The target is FK506-binding protein 1 from Aspergillus oryzae.

Target sequence: MGVERKIITRGSGPSPASGDKVSIHYTGWIYDPKKANKGFQGKQFDSSRSPGRGPLVVNIGQGKVIKGWDEGVMQMSLGEKSTLTITPDYGYGDKAAGKIPANSTLIFEVELLKIN

Starting nanobody, numbered sequentially rather than by an antibody scheme: QVQLQESGGGLVQPGGSLRLSCAASGFTFSDYVMSWVRQAPGEGREWVSVISSSGSRTYYVDSVKGRFTIARDNVKNTLYLLMDSLKSDDTAVYYCAKIDTEHWYIALQYWGQGTQVTVSS

Modelled complex:
């Protein structure tokens, strides 16, 4: 329950502390247990890498992002690329949110680009 | 500084209608995506609707499609939610939200203080 982190590319710098300003590229999918051969990546609902967009910049650990991000990103090191698998209670819970159905587990591929 | 002030809530019978308003100040309203979010007692917050900065694109959670209409007036800096065919399940505090970043699925929004909508016979 919560957030599970799987490292794709190790970082070499520090991890952010609560309150640090972080810059992050991400792509998010609905978890699909039938897509094991694609890392359980179902329907993509968002990406910061789309043309004309840029990284998310936010103060982490401050309740400004969904709980799975607040906890998962603070475990990452600078330069790390990881998958975060986020259960509904650390995401949007039992309510739908835009393209995200109620009770969705979410998969994010995240890259921590900058701290402060 | 950003200020969002919701109004128009109240007690209404099932099947009734309400129009919520949100007066916005302290930022260039026409530059930002806006949304309505609701929270029923004992539950988490639920996105109700989102409207693009120009008003040209709108988005609704399935439970309110066909009953609710989001609108904005970029001259008056006001966001609206027209609620028709209200049900008891619509009882909640309704919040106007400014989305500070285009990354709205990740970042939580700046919230107003909310207006209570109660649907009860």
């Amino acid at each position: 329950m919560g957030v599970e982190r799987k490292i794709i590319t190790r970082g070499s710098g520090p991890s952010p502390a609560s309150g640090d300003k972080v810059s992050i590229h991400y792509t998010g999918w609905i978890y699909d247990p039938k897509k094991a051969n694609k890392g359980f990546q179902g329907k993509q609902f968002d990406s910061s890498r789309s043309p004309g967009r840029g990284p998310l910049v936010v103060n982490i650990g401050q309740g400004k992002v969904i709980k799975g991000w607040d906890e998962g990103v603070m475990q990452m090191s600078l330069g790390e690329k990881s998958t975060l698998t986020i259960t509904p209670d650390y995401g949007y819970g039992d309510k739908a949110a835009g393209k995200i159905p109620a009770n969705s587990t979410l998969i994010f591929e995240v890259e921590l680009l900058k701290i402060n | 500084q950003v200020q969002l002030q919701e109004s128009g809530g109240g007690l209404v019978q099932p099947g009734g209608s309400l129009r919520l308003s949100c007066a916005a100040s302290g930022f260039t309203f026409s530059d930002y995506v806006m949304s309505w979010v609701r929270q029923a007692p004992g539950e988490g917050r639920e996105w109700v609707s989102v409207i693009s900065s120009s008003g040209s694109r709108t988005y609704y959670v399935d439970s309110v499609k066909g009953r609710f209409t989001i609108a904005r007036d970029n001259v008056k800096n006001t966001l609206y939610l027209l609620m028709d065919s209200l049900k008891s399940d619509d009882t909640a505090v309704y919040y106007c939200a400014k989305i500070d970043t285009e990354h709205w699925y990740i970042a939580l929004q700046y919230w107003g203080q909310g207006t209570q909508v109660t649907v009860s016979s």

All structures and binding outcomes here are computed predictions, not laboratory measurements.

The first variant is D100G, in the binder's CDR3. The starting design cannot be placed reliably on the target, so D100 has no assignable contacts. The variant underperforms in silico and is dropped. Its placement is also uncertain, leaving no contacts to explain the result.

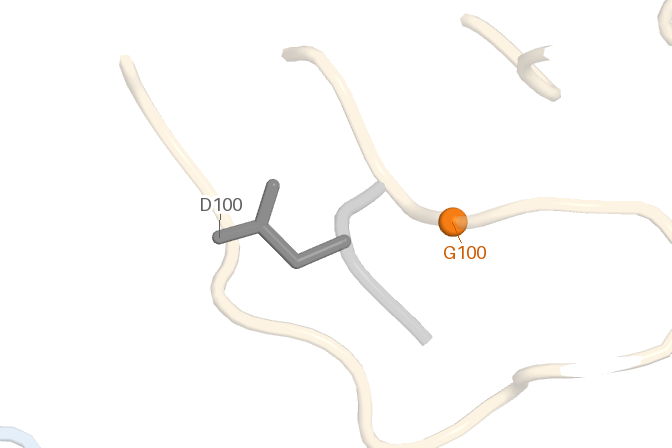
D100G, with the old binder overlaid on the new pose and no target residue near enough to draw; close-ups show old side chains in gray, new ones in orange and target residues in blue. Dashes in these pictures mark polar contacts in a single prediction; a bond that most other predictions lack is treated as absent in the text.

I99F changes the neighboring CDR3 residue, whose contacts in the starting design are equally unknown. Predicted binding is far stronger, and this becomes the best design so far. The nanobody now takes a defined position, yet F99 makes no consistent contact with the target. The ring may act indirectly, perhaps by supporting the shape of CDR3.

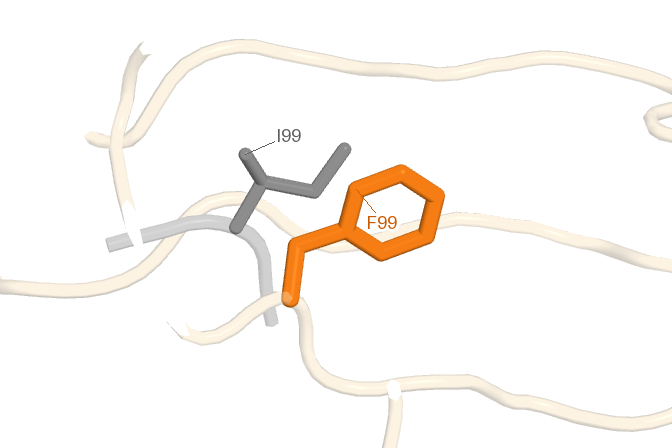
I99F, with no target residue close enough to be shown.

V33A/D100G/A107G/L108A shrinks four side chains on top of I99F. V33, in CDR1, has no stable target contact, D100 lies against target K64, and the A107 backbone hydrogen-bonds to target Y92. L108 packs along target G63, K64, V65 and I66 and shares a backbone hydrogen bond with K64. The variant is predicted to bind better, and all four edits are carried forward.

Both backbone bonds survive, A108 rests on target K64 and V65, G100 only grazes K64, and A33 stays out of contact. Binder T101 now meets target L56, and binder Y110 bonds to the backbone of target G63, while binder W47 and Y59 lose interactions with target Y92 and G98, respectively. Smaller side chains may let the loop sit better, but no single edit can be credited.

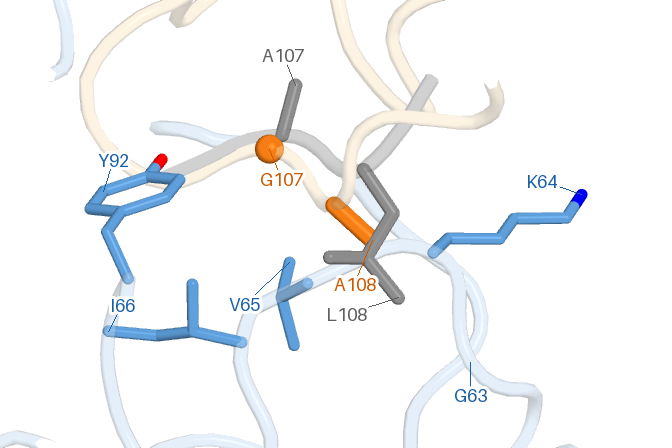
L108A and A107G beside target G63, K64, V65, I66 and Y92.

I106M alters a CDR3 residue that nestles among target Y26, V65, W69 and F108 and bonds backbone to backbone with target I66. The edit is predicted to be strongly deleterious and is not kept. No reliable binding mode remains. This largely aromatic pocket probably suits compact, branched isoleucine better than long, flexible methionine.

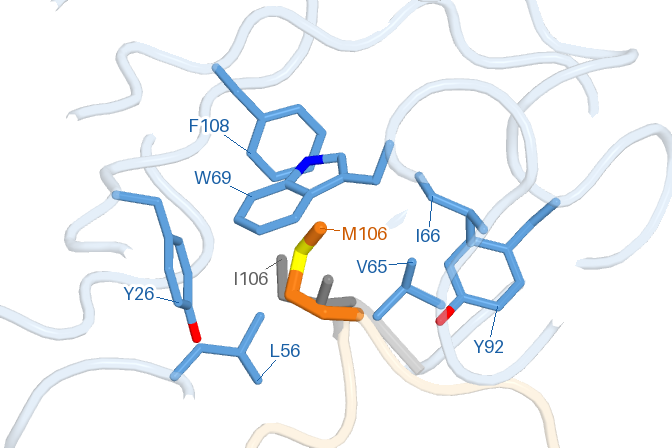
I106M among target Y26, V65, I66, W69 and F108.

In G100Y/Y105E/G107M/A108Q, all four edits fall in CDR3. Y105 packs against target F45, D46, G98, K99 and I100, and hydrogen-bonds with target Y92 and the K99 backbone. G100 skims target K64, the G107 backbone bonds to target Y92, and A108 adjoins target K64 and V65. The variant greatly underperforms the best design so far in silico and is discarded. It cannot be placed with confidence. Putting a charge where the Y105 ring lay is a plausible cause, as is crowding at 107 and 108, but the effects cannot be separated.

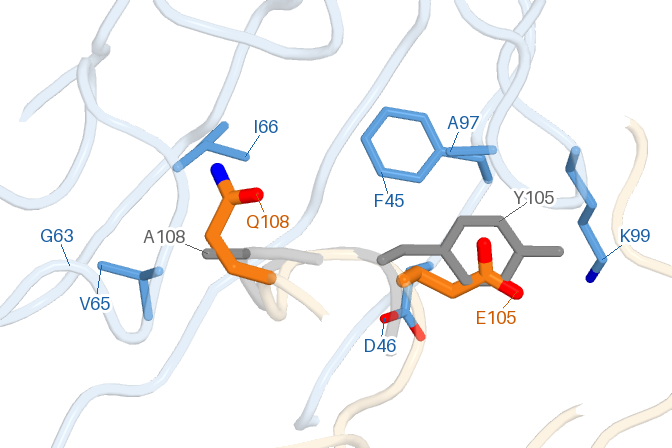
Y105E and A108Q with target F45, D46, G63, V65, I66, A97 and K99.

A108L restores the original leucine where alanine touches target K64 and V65 and bonds to the K64 backbone. Predicted binding is much weaker, so alanine stays. The complex loses its defined arrangement. Leucine did fit before positions 33, 100 and 107 changed, so the room available here seems to depend on the surrounding residues.

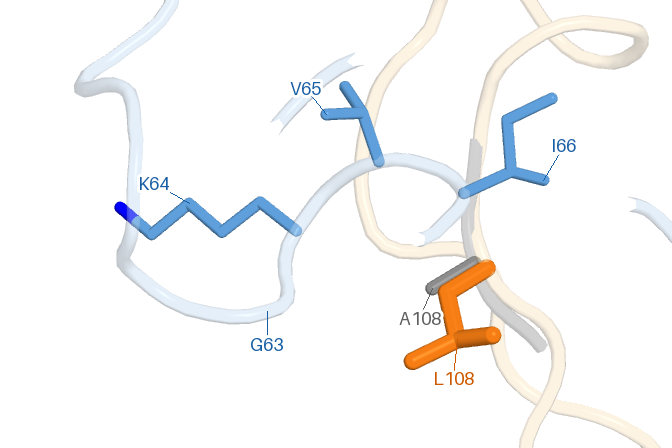
A108L next to target G63, K64, V65 and I66.

I106L puts an isomer in place of the isoleucine held by target Y26, V65, W69 and F108. It is expected to hurt considerably and is set aside. Leucine retains the aromatic contacts and the backbone bond to target I66, but both it and binder A108 lose target V65. Binder Y110 also loses its bond to target G63. Moving the branch one carbon outward probably loosens the fit along this target loop.

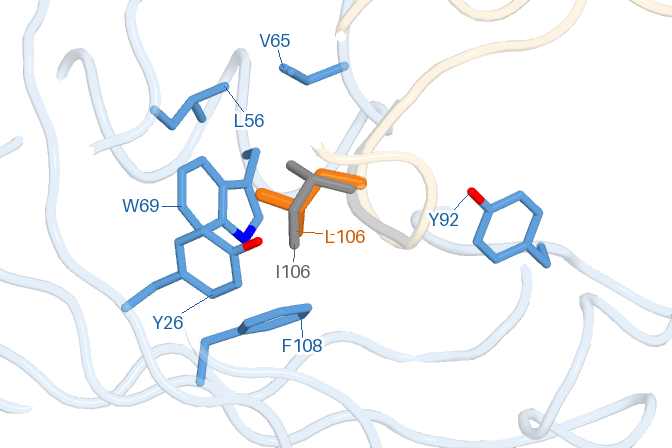
I106L surrounded by target Y26, L56, V65, W69, Y92 and F108.

I106P replaces the same pocket-filling isoleucine with a small ring. The edit is predicted to be neutral and is not adopted. Proline packs against target Y26, L56, W69 and F108, and its backbone bonds with target I66 and Y92, presumably through the carbonyl, since proline has no amide hydrogen. Binder H103 meanwhile loses its hold on target Y26 and L56, so gains and losses may cancel.

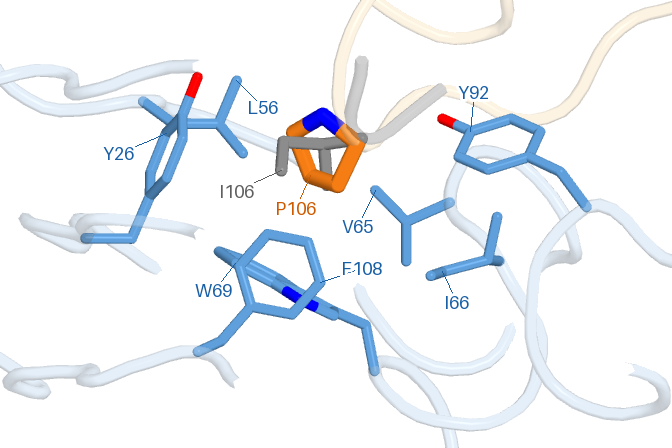
I106P with target Y26, L56, V65, I66, W69, Y92 and F108.

H103M removes a CDR3 histidine that hydrogen-bonds to target Y26 and R53 and leans on target Y26 and L56. The variant is predicted to bind far worse, and histidine is retained. No dependable pose emerges. Methionine offers nonpolar surface but cannot reproduce the ring's hydrogen bonds, which likely help position the loop.

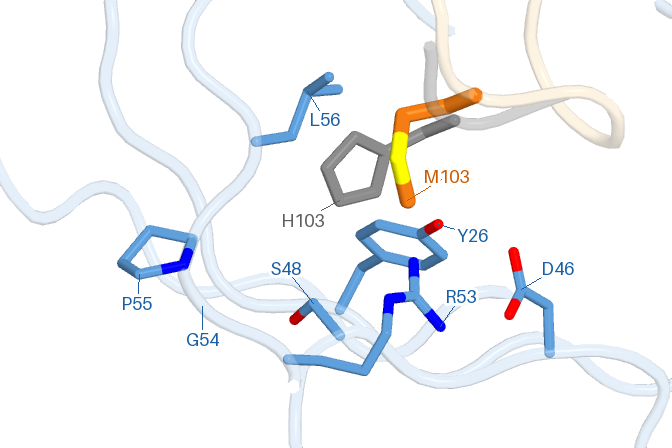
H103M near target Y26, S48, R53, G54 and L56.

G100Y, now on its own, replaces a glycine that only brushes target K64. It outperforms the best design so far in silico and is carried forward. The tyrosine packs against K64, plausibly along the lysine's hydrocarbon stem. Binder Y59 gains packing and a backbone-directed hydrogen bond at target G98, and binder H103 reaches target S48, although some contacts lapse, including the bond from binder G107 to target Y92. The earlier variant containing G100Y therefore probably suffered from its other edits.

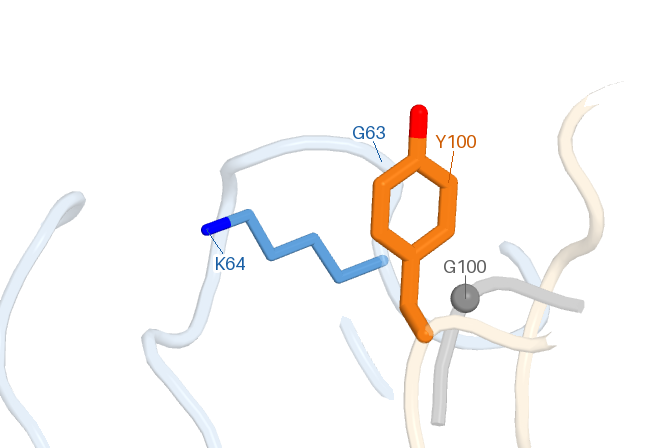
G100Y alongside target G63 and K64.

Y100D exchanges the ring lying on target K64 for the starting aspartate. Predicted binding is weaker, so tyrosine remains. Aspartate hardly reaches K64, binder Y59 loses its bond to target G98, and binder A108 slips off target V65. An acid near a lysine might look attractive, but no salt bridge appears, and packing seems to matter more here.

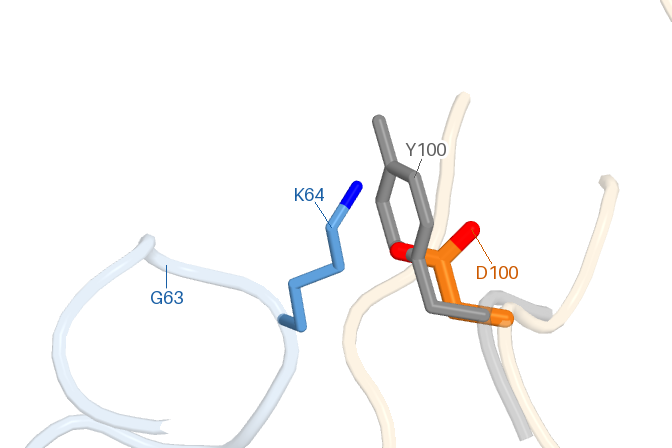
Y100D alongside target G63 and K64.

I106L is tried again with Y100 present, where isoleucine touches target Y26, L56, V65, W69 and F108. The edit is predicted to be deleterious and is left out. Once more, binder residues 106 and 108 both lose target V65, and hydrogen bonds from binder Y59 and H103 to the target backbone also disappear. The repeated pattern suggests that leucine's shape fits this pocket less well.

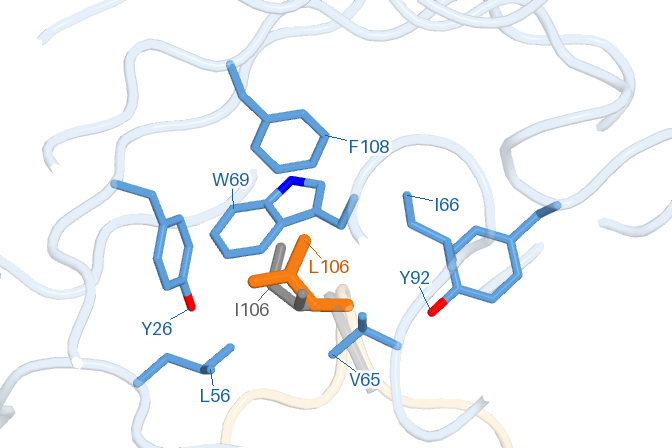
I106L amid target Y26, L56, V65, I66, W69, Y92 and F108.

R57N/Y105L/I106S/A108R spans CDR2 and CDR3. R57 sits near the like-charged target R53, Y105 lies against target F45, D46 and G98 to I100, I106 fills the aromatic pocket, and A108 borders target K64 and V65. This combination is predicted to bind much worse and is dropped. It has no trustworthy placement. Any relief of repulsion at 57 is probably outweighed by losing the ring at 105, putting polar serine in the pocket or bringing arginine near target K64, though their shares are unknown.

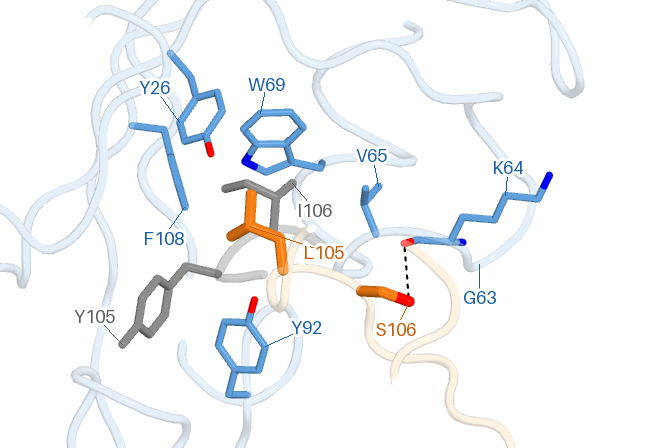
Y105L and I106S with target Y26, K64, V65, W69, Y92 and F108.

I106P also returns in the Y100 background, replacing the isoleucine that contacts target L56, V65 and the pocket's aromatic rings. This time it underperforms severely in silico, and isoleucine stays. With no reliable pose, contacts cannot explain the difference. Proline restricts the backbone, so it may be tolerated only when the loop has slack elsewhere, such as a glycine at 100.

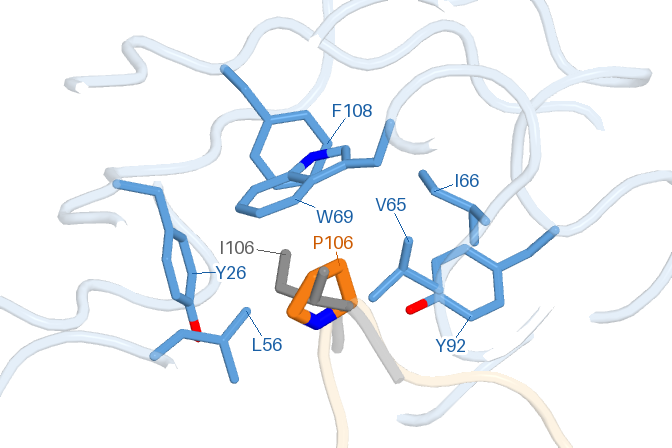
I106P amid target Y26, L56, V65, I66, W69, Y92 and F108.

W104I changes a CDR3 tryptophan that engages the target only through a hydrogen bond from its backbone to target Y92. Predicted binding is about the same, and the best design so far stands. Isoleucine preserves that bond, while binder E46 gains contact with target K95 and binder Y59 loses its bond to target G98. The large indole apparently adds little to the interface.

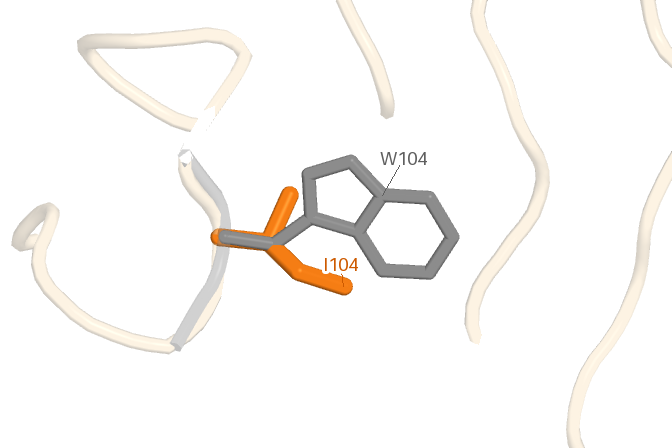
W104I, with no target residue near enough to appear.

Y59L replaces a CDR2 tyrosine that rests on target G98 and hydrogen-bonds to its backbone. The edit is expected neither to help nor to hurt, and is not taken up. Leucine keeps the packing without the hydrogen bond, which suggests that this bond is dispensable.

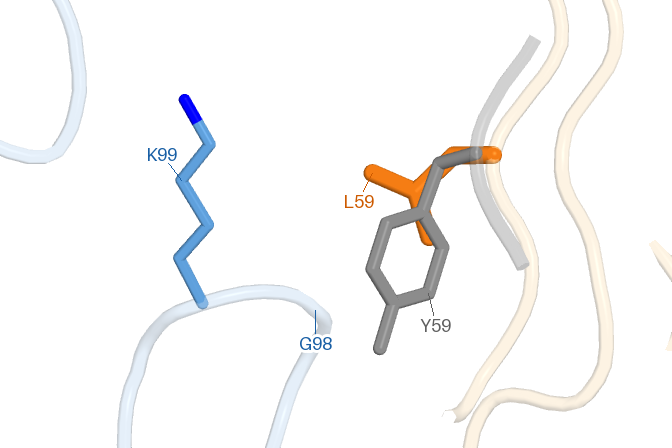
Y59L beside target G98 and K99.

The best design overall is V33A/I99F/D100Y/A107G/L108A. It is predicted to bind far better than the starting nanobody, with moderate confidence in the modelled interface.

Final sequence: QVQLQESGGGLVQPGGSLRLSCAASGFTFSDYAMSWVRQAPGEGREWVSVISSSGSRTYYVDSVKGRFTIARDNVKNTLYLLMDSLKSDDTAVYYCAKFYTEHWYIGAQYWGQGTQVTVSS

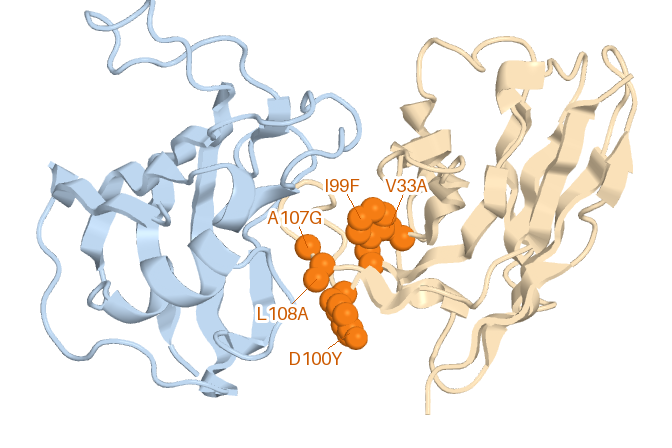
The whole final complex, with the target pale blue, the binder pale orange and side chains that differ from the start as orange spheres.

Against this target, the predictions favor an interface carried by CDR3. They favor isoleucine at binder position 106, in the pocket of target Y26, L56, V65, W69 and F108, and histidine at 103, hydrogen-bonding to target Y26 and R53. Tyrosine at 105 makes broad contact with target F45, D46 and G98 to I100, although it is never edited alone. Beside target K64, the preference is for a small alanine at 108 and a tyrosine at 100, while backbone bonds to target K64, I66 and Y92 secure the loop. Phenylalanine at 99 is predicted to help greatly without steady contact, and positions 59 and 104 each accept an aliphatic replacement.

The predictions argue against methionine or leucine at 106, methionine at 103, aspartate in place of tyrosine at 100, and renewed bulk at 108. Proline at 106 is a risk, because its predicted effect depends on the rest of the loop.